Engineer: The target is a putative N-acetyltransferase from Carnobacteriaceae: MKIIETRDAQLMAKLGHVMQEKHKEMYPDFFKPYDEKAILHYFQEIFKNPKQQVFLWMDDQQESEQIAAYLWLEEEAIAETVYRYGYTRLYLHHILIMPAYQGKGLSKELLAFADNFAKERGISQLELHYWSDNVRAKRVYQQLGYEVYTEVAYKQL

The starting antibody Fv, with its heavy (HC) and light (LC) chains each numbered sequentially, is: VH: QVQLQQSGPELVRPGASVKISCKASGYNLTFYDMNWVKQRPGQGLEWIGWIRLRDGKTKYNEKFKGKATLTVDKSSSTAFMQLSSLTSEDSAVYFCATERFGRIAYWGQGTTVTVSS VL: DIVMTQAAFSNPVTLGTSASISCRSSKSNNKDFYIYLYYWYLQRPGQSPQLLIYRATSRFSGVPDRFSGSGSGTDFALRISRVEAEDVGVYYCGQETVLSVTFGTGTKLELK

This is the structural model for those sequences.
Amino acid sequence: MKIIETRDAQLMAKLGHVMQEKHKEMYPDFFKPYDEKAILHYFQEIFKNPKQQVFLWMDDQQESEQIAAYLWLEEEAIAETVYRYGYTRLYLHHILIMPAYQGKGLSKELLAFADNFAKERGISQLELHYWSDNVRAKRVYQQLGYEVYTEVAYKQL
Amino acid sequence: QVQLQQSGPELVRPGASVKISCKASGYNLTFYDMNWVKQRPGQGLEWIGWIRLRDGKTKYNEKFKGKATLTVDKSSSTAFMQLSSLTSEDSAVYFCATERFGRIAYWGQGTTVTVSS
Amino acid sequence: DIVMTQAAFSNPVTLGTSASISCRSSKSNNKDFYIYLYYWYLQRPGQSPQLLIYRATSRFSGVPDRFSGSGSGTDFALRISRVEAEDVGVYYCGQETVLSVTFGTGTKLELK
Repeated sequence: MKIIETRDAQLMAKLGHVMQEKHKEMYPDFFKPYDEKAILHYFQEIFKNPKQQVFLWMDDQQESEQIAAYLWLEEEAIAETVYRYGYTRLYLHHILIMPAYQGKGLSKELLAFADNFAKERGISQLELHYWSDNVRAKRVYQQLGYEVYTEVAYKQL
Repeated sequence: QVQLQQSGPELVRPGASVKISCKASGYNLTFYDMNWVKQRPGQGLEWIGWIRLRDGKTKYNEKFKGKATLTVDKSSSTAFMQLSSLTSEDSAVYFCATERFGRIAYWGQGTTVTVSS
Repeated sequence: DIVMTQAAFSNPVTLGTSASISCRSSKSNNKDFYIYLYYWYLQRPGQSPQLLIYRATSRFSGVPDRFSGSGSGTDFALRISRVEAEDVGVYYCGQETVLSVTFGTGTKLELK
């Protein structure tokens, strides 16, 4: 597939329908319904920072070109606190594979891309968050060398 | 930054074939595509095709199907273009140009091919 | 097939003034989630093309801020503020789809 960087906030707002509806279905207590205008404004602000980057995987097999996946990355300097050292990380905000392209190993391609992106920039640490009951995502990340180093627990009263 | 070094000028007879090389200097070419571009004397730029370095997939401009063949040797970081059945119409400067993330940014110095009767 | 059309010559310009080079594509994007990439290149005599602008409006690394790209749909422009002698050459627009790349016919920038 062809990999293209985009900074098109309107495109990200349209793609956000898939991502936000998936999040709302899986975790309704944490995610709002899809709001295209809100997402558009959000990405307009995000793209003011050049270290916020989005990459698209485009299906190039036929004349009907389709977006198969996207990866949203951020190079981030984490400030030192009184308790912890500062460091630089590559953070993976979104890993989205469109339904028609799932089950074809594309998530491993996106994660391999992130590894290369970090190496080229001298960044040795990649980080992401995933929900604890997302067993499929956990397995993929573990196979690719991610290790859990913190957990967030919640309790509802 | 990527640097591209192309092979030297070629003087060839009509009906022959020629193979032009483009060596890339850079770390990990996995996510790079190599474009090839023709420019006849006093003319504009004409896209020939590209080769995806990570999987060897190619795309050709329809005008160059059967004329140009794109290959890559990953071990040497070298892309190749073979031109077959040469005619005077094939006399041109040929450029390679790297593409990454939808940016065709770095260009080789050009290789002049002269087809003489 | 996509055709990118440019005038063969710009209006001649005086050093330190602005120039504008236009490009028209024969194909506009009217489908959701299609990606068209737009480029501007400068080719000086005897040299390889240099990338100036990618994604229609983004300056490539090392390109002076006096170069700017604009446009959407089928009409694109490159603006050069404060033209310098080194800006003389042929300017090519380009359009890339996932399947193909097309260059414009080229516009020669001339000084008065």

Analyst: Every structure and binding effect here is a computed prediction, not a measurement.

Engineer: LC Leu99, in CDR-L3, rests against target Glu63 and Glu65. Does LC Leu99→Val weaken or strengthen the predicted association?

Analyst: It does neither, so the starting design remains the reference. Valine only grazes target Asp60 and Glu63. Slightly less hydrocarbon against this acidic loop appears to cost little.

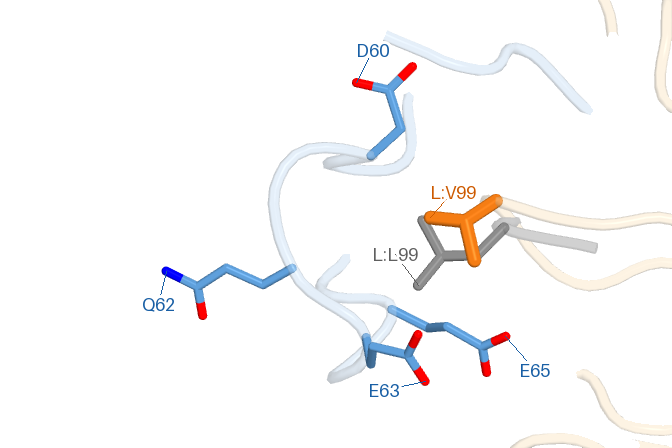
LC Leu99→Val beside target Asp60, Glu63 and Glu65, with the old side chain gray, the new one orange and the target's residues blue. The close-ups each come from a single predicted structure, whose polar contacts are dashed; the discussion ignores those that don't recur across predictions.

Engineer: HC Lys57 in CDR-H2 forms a salt bridge with target Asp60, and HC Glu99 in CDR-H3 forms one with target Lys2. Is binding gained or reduced with HC Lys57→His and HC Glu99→Arg?

Analyst: Greatly reduced, in the prediction, and the reference stands. No reliable bound arrangement emerges, so there are no contacts to read. Arginine would bring positive charge toward target Lys2, and the mostly neutral histidine would pair less well with target Asp60. Either could be responsible.

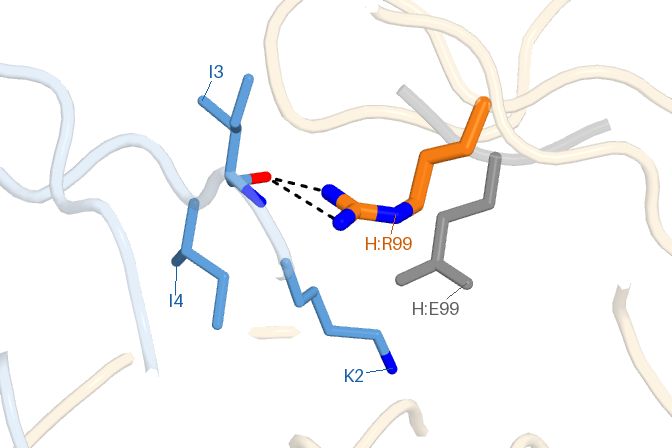
HC Glu99→Arg with target Lys2, Ile3 and Ile4.

Engineer: HC Lys59 just brushes target Asp60, while LC Leu99 lies on target Glu63 and Glu65. Summarise the binding consequence of HC Lys59→Arg with LC Leu99→Ile.

Analyst: Essentially unaltered predicted binding, so neither is kept. Arginine hydrogen-bonds to the backbone of target Asp60, and isoleucine meets target Asp60, Gln62 and Glu63. However, LC Ile35 loses target Ile4 and Leu56, so gains and losses may cancel.

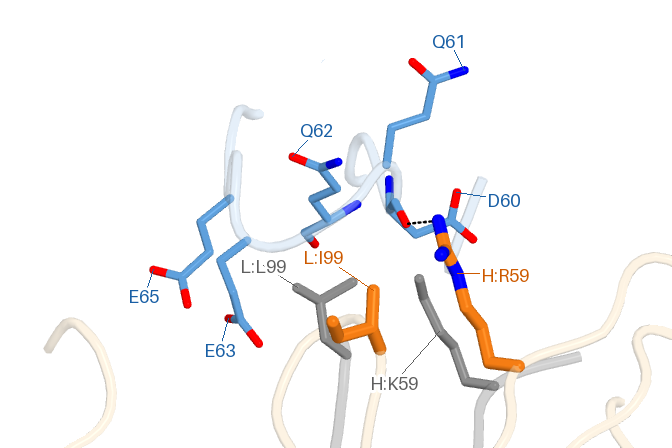
LC Leu99→Ile and HC Lys59→Arg with target Asp60, Gln62, Glu63 and Glu65.

Engineer: HC Arg100 in CDR-H3 makes a salt bridge with target Glu120 and sits close to target Arg121. If we make HC Arg100→Glu, do we lose affinity?

Analyst: No, we are predicted to gain it, and this becomes the reference. The glutamate has no stable partner, and HC Arg103 loses its bridge to target Glu5, but HC Phe101 adds packing against target Ile4 and Glu5. Relieving repulsion from target Arg121 may let the loop settle better.

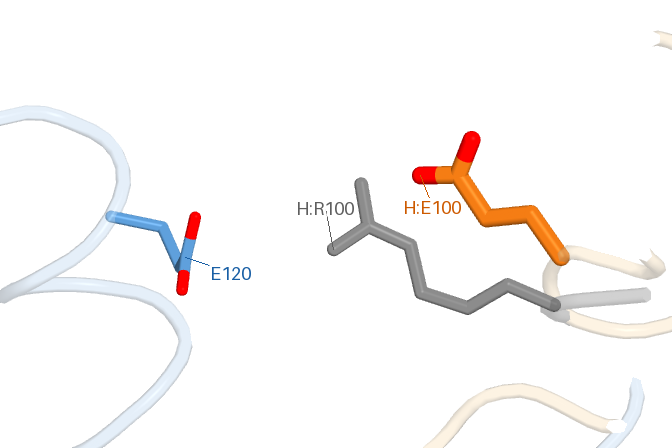
HC Arg100→Glu with target Glu120.

Engineer: HC Phe101 contacts target Ile3, Ile4, Glu5, Phe55 and Phe113, with a backbone hydrogen bond to Glu5. Does HC Phe101→Tyr weaken or strengthen the association?

Analyst: Neither, as modelled, and phenylalanine stays. Tyrosine preserves the backbone bond and all the packing except that on target Ile3. Its hydroxyl finds no hydrogen-bond partner on the target, so the ring probably does the same job as before.

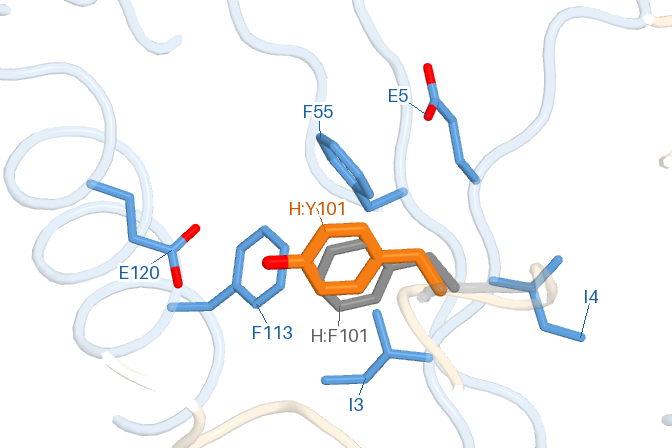
HC Phe101→Tyr with target Ile3, Ile4, Glu5, Phe55 and Phe113.

Engineer: HC Phe101 occupies that largely hydrophobic patch, and LC Leu99 now leans only on target Glu63. Is binding gained or reduced with HC Phe101→Trp plus LC Leu99→Phe?

Analyst: Gained, according to the prediction, and both enter the reference. Tryptophan keeps the backbone bond and covers target Ile3, Ile4, Phe55, Phe113 and now Phe117. LC Phe99 spreads across target Asp60, Gln62, Glu63 and Glu65. Larger rings plausibly bury more surface, though this pair cannot apportion the credit.

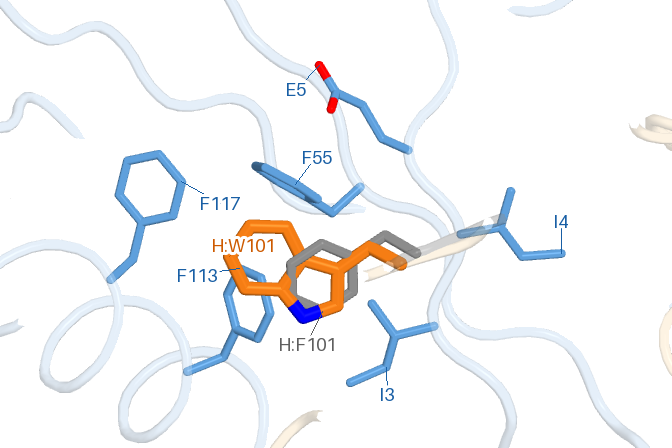
HC Phe101→Trp with target Ile3, Ile4, Phe55, Phe113 and Phe117.

Engineer: HC Trp101 now spans those two target isoleucines and three phenylalanines. Summarise the binding consequence of HC Trp101→Leu.

Analyst: Reduced predicted binding, so tryptophan stays. Leucine holds the backbone bond and most of the patch but loses target Phe117. HC Phe31, Trp50 and Arg52 each shed a contact too. Hydrophobicity alone seems insufficient here, with a broad aromatic ring filling the site better.

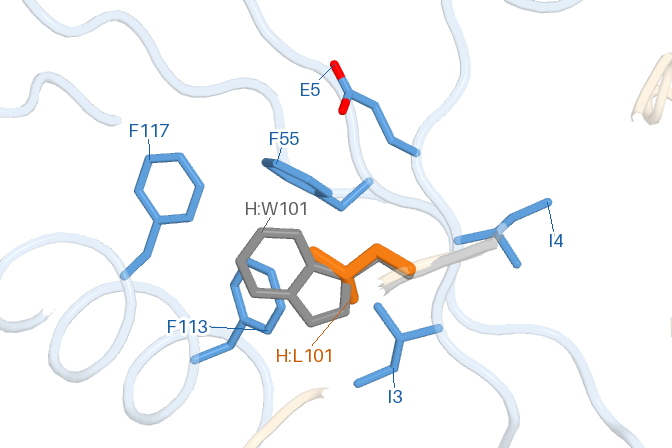
HC Trp101→Leu with target Ile3, Ile4, Phe55, Phe113 and Phe117.

Engineer: HC Asp33 in CDR-H1 forms a salt bridge with target Lys2, and LC Phe99 covers target Asp60, Gln62, Glu63 and Glu65. If we make HC Asp33→Asn and LC Phe99→Ile, do we lose affinity?

Analyst: Yes, predicted affinity falls steeply, and both are dropped. Asparagine hardly reaches target Lys2, HC Trp50 loses its packing on that lysine, and isoleucine only skims target Asp60 and Gln62. I suspect the missing negative charge most, since isoleucine was tolerated in an earlier variant, but the effects aren't separated.

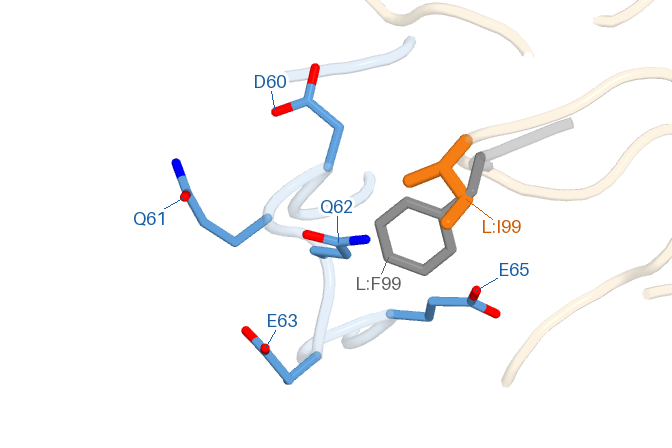
LC Phe99→Ile with target Asp60, Gln62, Glu63 and Glu65.

Engineer: HC Phe31 in CDR-H1 sits on target Ile3 and on Ala112, Phe113 and Asn116 of a target helix. Does HC Phe31→Leu weaken or strengthen the association?

Analyst: It is predicted to weaken it, so phenylalanine stays. Leucine touches target Phe113, Asn116 and Glu120 but gives up Ile3 and Ala112. HC Arg54 also loses its bonds to target Met1 and Glu109. The ring probably bridges strand and helix in a way leucine cannot.

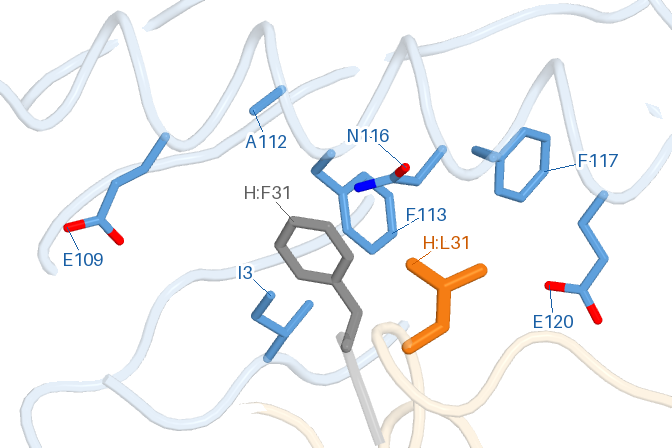
HC Phe31→Leu with target Ile3, Ala112, Phe113, Asn116 and Glu120.

Engineer: HC Glu99 pairs with target Lys2, while LC Tyr34 in CDR-L1 has no consistent contact. Is binding gained or reduced with HC Glu99→Asp and LC Tyr34→Gly?

Analyst: Neither; computed binding is about the same, and the reference holds. Aspartate maintains the salt bridge, and glycine lightly touches target Asp8. Charge seems to matter more than length at HC position 99, and the tyrosine appears dispensable in this arrangement.

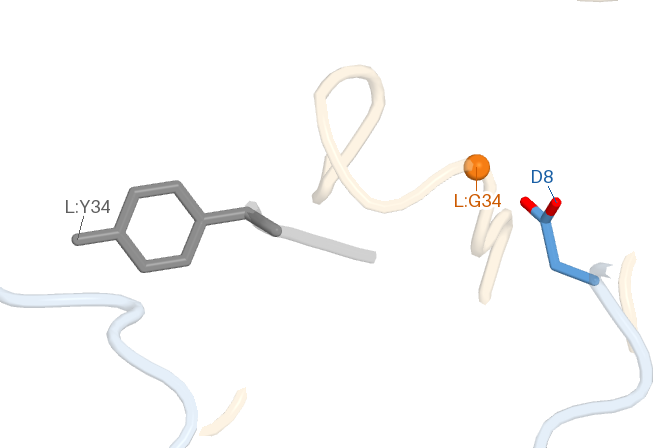
LC Tyr34→Gly near target Asp8, with the old binder overlaid on the new pose.

Engineer: HC Arg54 in CDR-H2 hydrogen-bonds to the backbone of target Met1 and forms a salt bridge with target Glu109. LC Phe99 still covers the acidic loop. Summarise the binding consequence of HC Arg54→Tyr with LC Phe99→Ile.

Analyst: Reduced binding in the model, so neither carries forward. Tyrosine finds no lasting contact, and isoleucine retains only target Asp60. An uncharged ring cannot reproduce arginine's salt bridge, though the smaller LC side chain may contribute too.

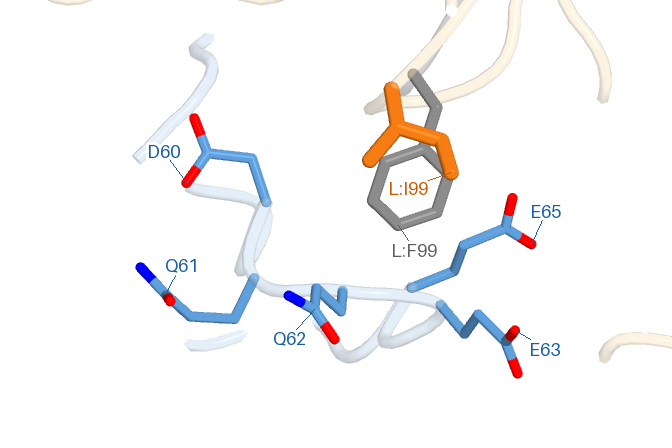
LC Phe99→Ile with target Asp60, Gln62, Glu63 and Glu65.

Engineer: HC Arg54 links target Met1 and Glu109, and LC Phe33 in CDR-L1 lies against target Leu11, Leu15 and Ile67. If we make HC Arg54→Lys and LC Phe33→Leu, do we lose affinity?

Analyst: Yes, affinity is expected to fall, and the reference is unchanged. Lysine keeps the charge yet holds neither partner, suggesting that arginine's reach and multiple hydrogen-bond donors matter. Leucine only grazes target Leu11, Glu65 and Ile67, so lost packing could share the blame.

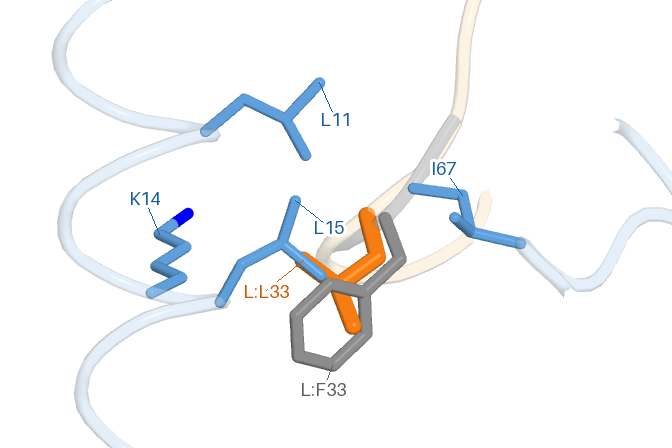
LC Phe33→Leu with target Leu11, Leu15 and Ile67.

Engineer: HC Asn28 makes only glancing contact with target Asn116 and Glu120. LC Val98 in CDR-L3 nestles against target Lys2, Met58 and Glu65. Do HC Asn28→Leu and LC Val98→Lys weaken or strengthen the association?

Analyst: They weaken it, as modelled, and both are set aside. Leucine is as peripheral as asparagine was. The new lysine touches only target Glu65, without a salt bridge. A long cation probably fits poorly where valine sat between target Met58 and the positive Lys2, though it isn't tested alone.

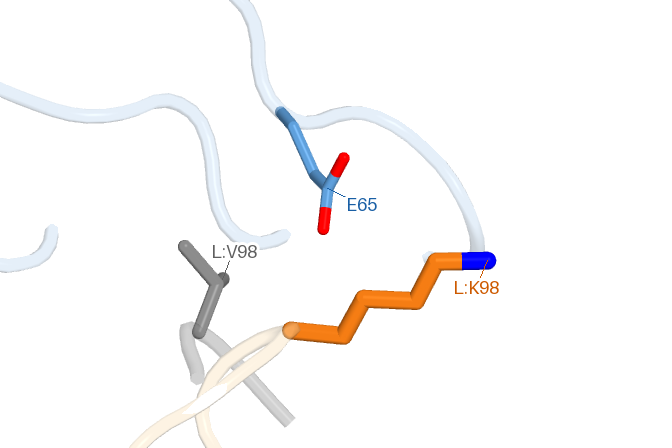
LC Val98→Lys near target Glu65, with the old binder overlaid on the new pose.

Engineer: HC Arg52 in CDR-H2 packs against target Met1, hydrogen-bonds to its backbone and forms a salt bridge with target Asp60. LC Phe99 touches target Asp60, Gln62, Glu63 and Glu65. Is binding gained or reduced with HC Arg52→His and LC Phe99→Leu?

Analyst: A gain is predicted, and this is the new reference. Histidine packs against target Met1 and Lys2 and hydrogen-bonds to Asp60, while the restored leucine meets target Glu63 and Ser64. HC Trp50 gains a hydrogen bond to target Asp60, and the HC Thr58 backbone gains one to target Gln61. The compact histidine may let CDR-H2 sit closer, although both replacements could contribute.

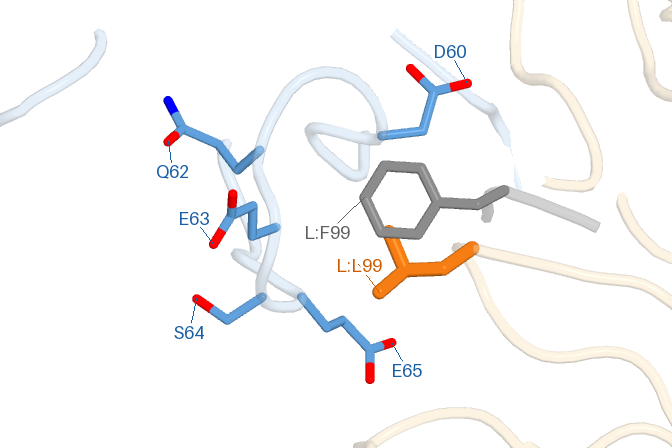
LC Phe99→Leu with target Asp60, Gln62, Glu63, Ser64 and Glu65.

Engineer: HC Trp50 rests on target Lys2 and bonds to Asp60. LC Tyr34 now contacts target Leu11, Glu65 and Ile67, with a hydrogen bond from its backbone to Glu65. Summarise the binding consequence of HC Trp50→Asn with LC Tyr34→Ile.

Analyst: Sharply reduced predicted binding, so both originals stay. Neither new residue holds a contact, and HC His52 loses target Met1, Lys2 and Asp60. Tryptophan may support that whole cluster. Losing the tyrosine was tolerated when it had no partners, but it may matter now.

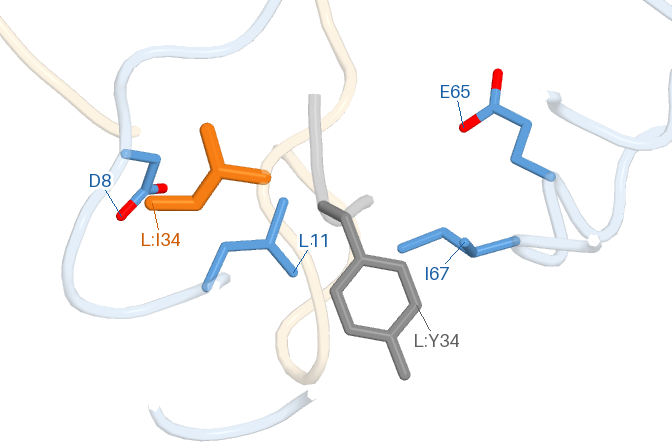
LC Tyr34→Ile with target Leu11, Glu65 and Ile67.

Engineer: LC Phe33 now rests on target Glu65, and LC Leu99 on target Glu63 and Ser64. If we make LC Phe33→Leu and LC Leu99→Phe, do we lose affinity?

Analyst: No, predicted affinity is kept, without a gain that would change the reference. LC Leu33 still meets target Glu65, and LC Phe99 adds it to Glu63 and Ser64, while LC Tyr34 stops packing there. Both positions seem tolerant, which hints that the HC replacements drove the earlier paired gains.

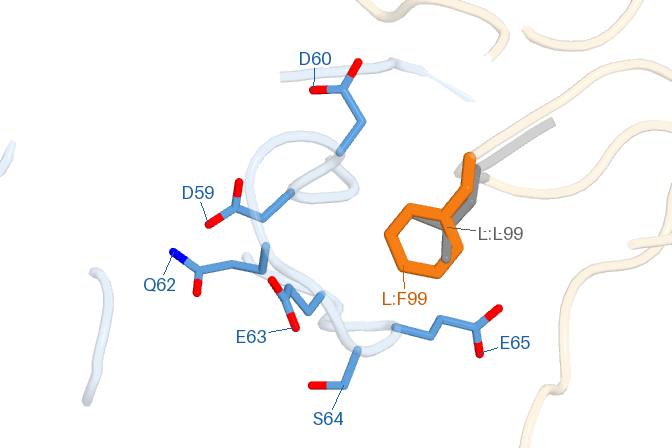
LC Leu99→Phe with target Glu63, Ser64 and Glu65.

Engineer: HC Arg54 retains its bonds to target Met1 and Glu109 and packs against Ile3 and Glu109. HC Gly102 in CDR-H3 just skims target Ile3 and Ile4. Do HC Arg54→Leu and HC Gly102→Ala weaken or strengthen the association?

Analyst: They weaken it greatly in the prediction, and neither is kept. Leucine has no stable contact, alanine packs against target Ile4, and HC Phe31, His52 and Thr58 each lose an interaction. Every variant lacking HC Arg54 fares worse, which implicates it, but each has a second replacement, and here the added methyl could also crowd the strand.

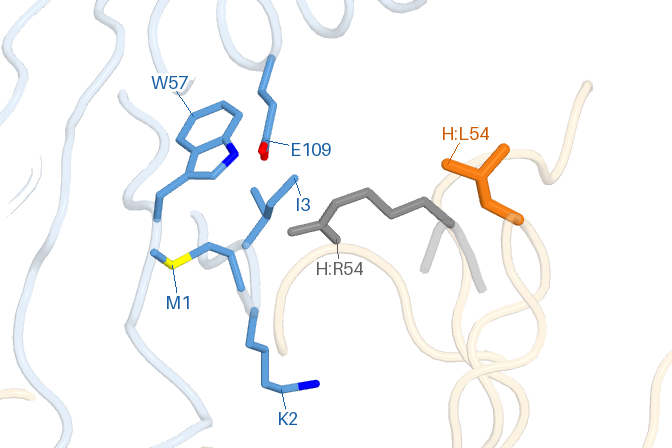
HC Arg54→Leu with target Met1, Ile3 and Glu109.

Engineer: Which design is best overall?

Analyst: The one carrying HC Arg52→His, HC Arg100→Glu and HC Phe101→Trp, with LC position 99 back at leucine. It is predicted to bind far better than the start, with a confidently modelled interface: VH: QVQLQQSGPELVRPGASVKISCKASGYNLTFYDMNWVKQRPGQGLEWIGWIHLRDGKTKYNEKFKGKATLTVDKSSSTAFMQLSSLTSEDSAVYFCATEEWGRIAYWGQGTTVTVSS VL: DIVMTQAAFSNPVTLGTSASISCRSSKSNNKDFYIYLYYWYLQRPGQSPQLLIYRATSRFSGVPDRFSGSGSGTDFALRISRVEAEDVGVYYCGQETVLSVTFGTGTKLELK

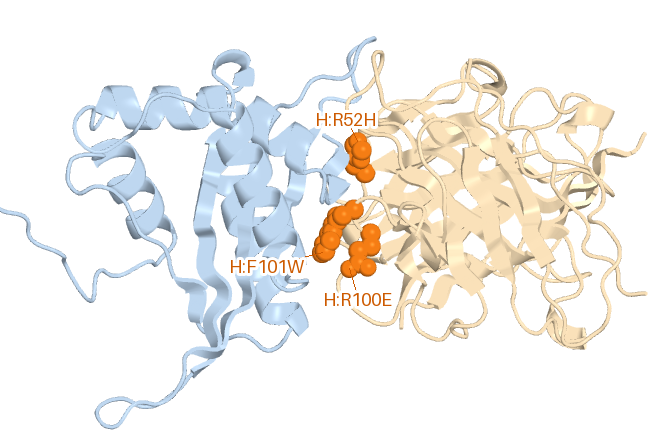
The final complex, with the target pale blue, the binder pale orange and side chains that differ from the start as orange spheres.

Engineer: What does this target want from a binder?

Analyst: The predictions favor a large aromatic at HC position 101, covering target Ile3, Ile4, Phe55, Phe113 and Phe117 while its backbone pairs with Glu5, and another ring at HC position 31. They favor acids around target Lys2, supplied by HC Asp33, HC Glu99 and LC Glu96. In CDR-H2, they favor HC Trp50 and His52 against target Lys2 and Asp60, with HC Arg54 linking target Met1 and Glu109. LC Tyr34, Ile35 and Val98 add packing around target Glu65, while LC position 99 accepts several hydrophobic side chains.

They argue against shrinking the HC aromatics, replacing HC Arg54, or removing negative charge or adding positive charge near target Lys2, though much of that evidence comes from paired replacements. At HC position 100 they prefer glutamate to arginine, so a salt bridge with a like charge beside it may not be worth keeping.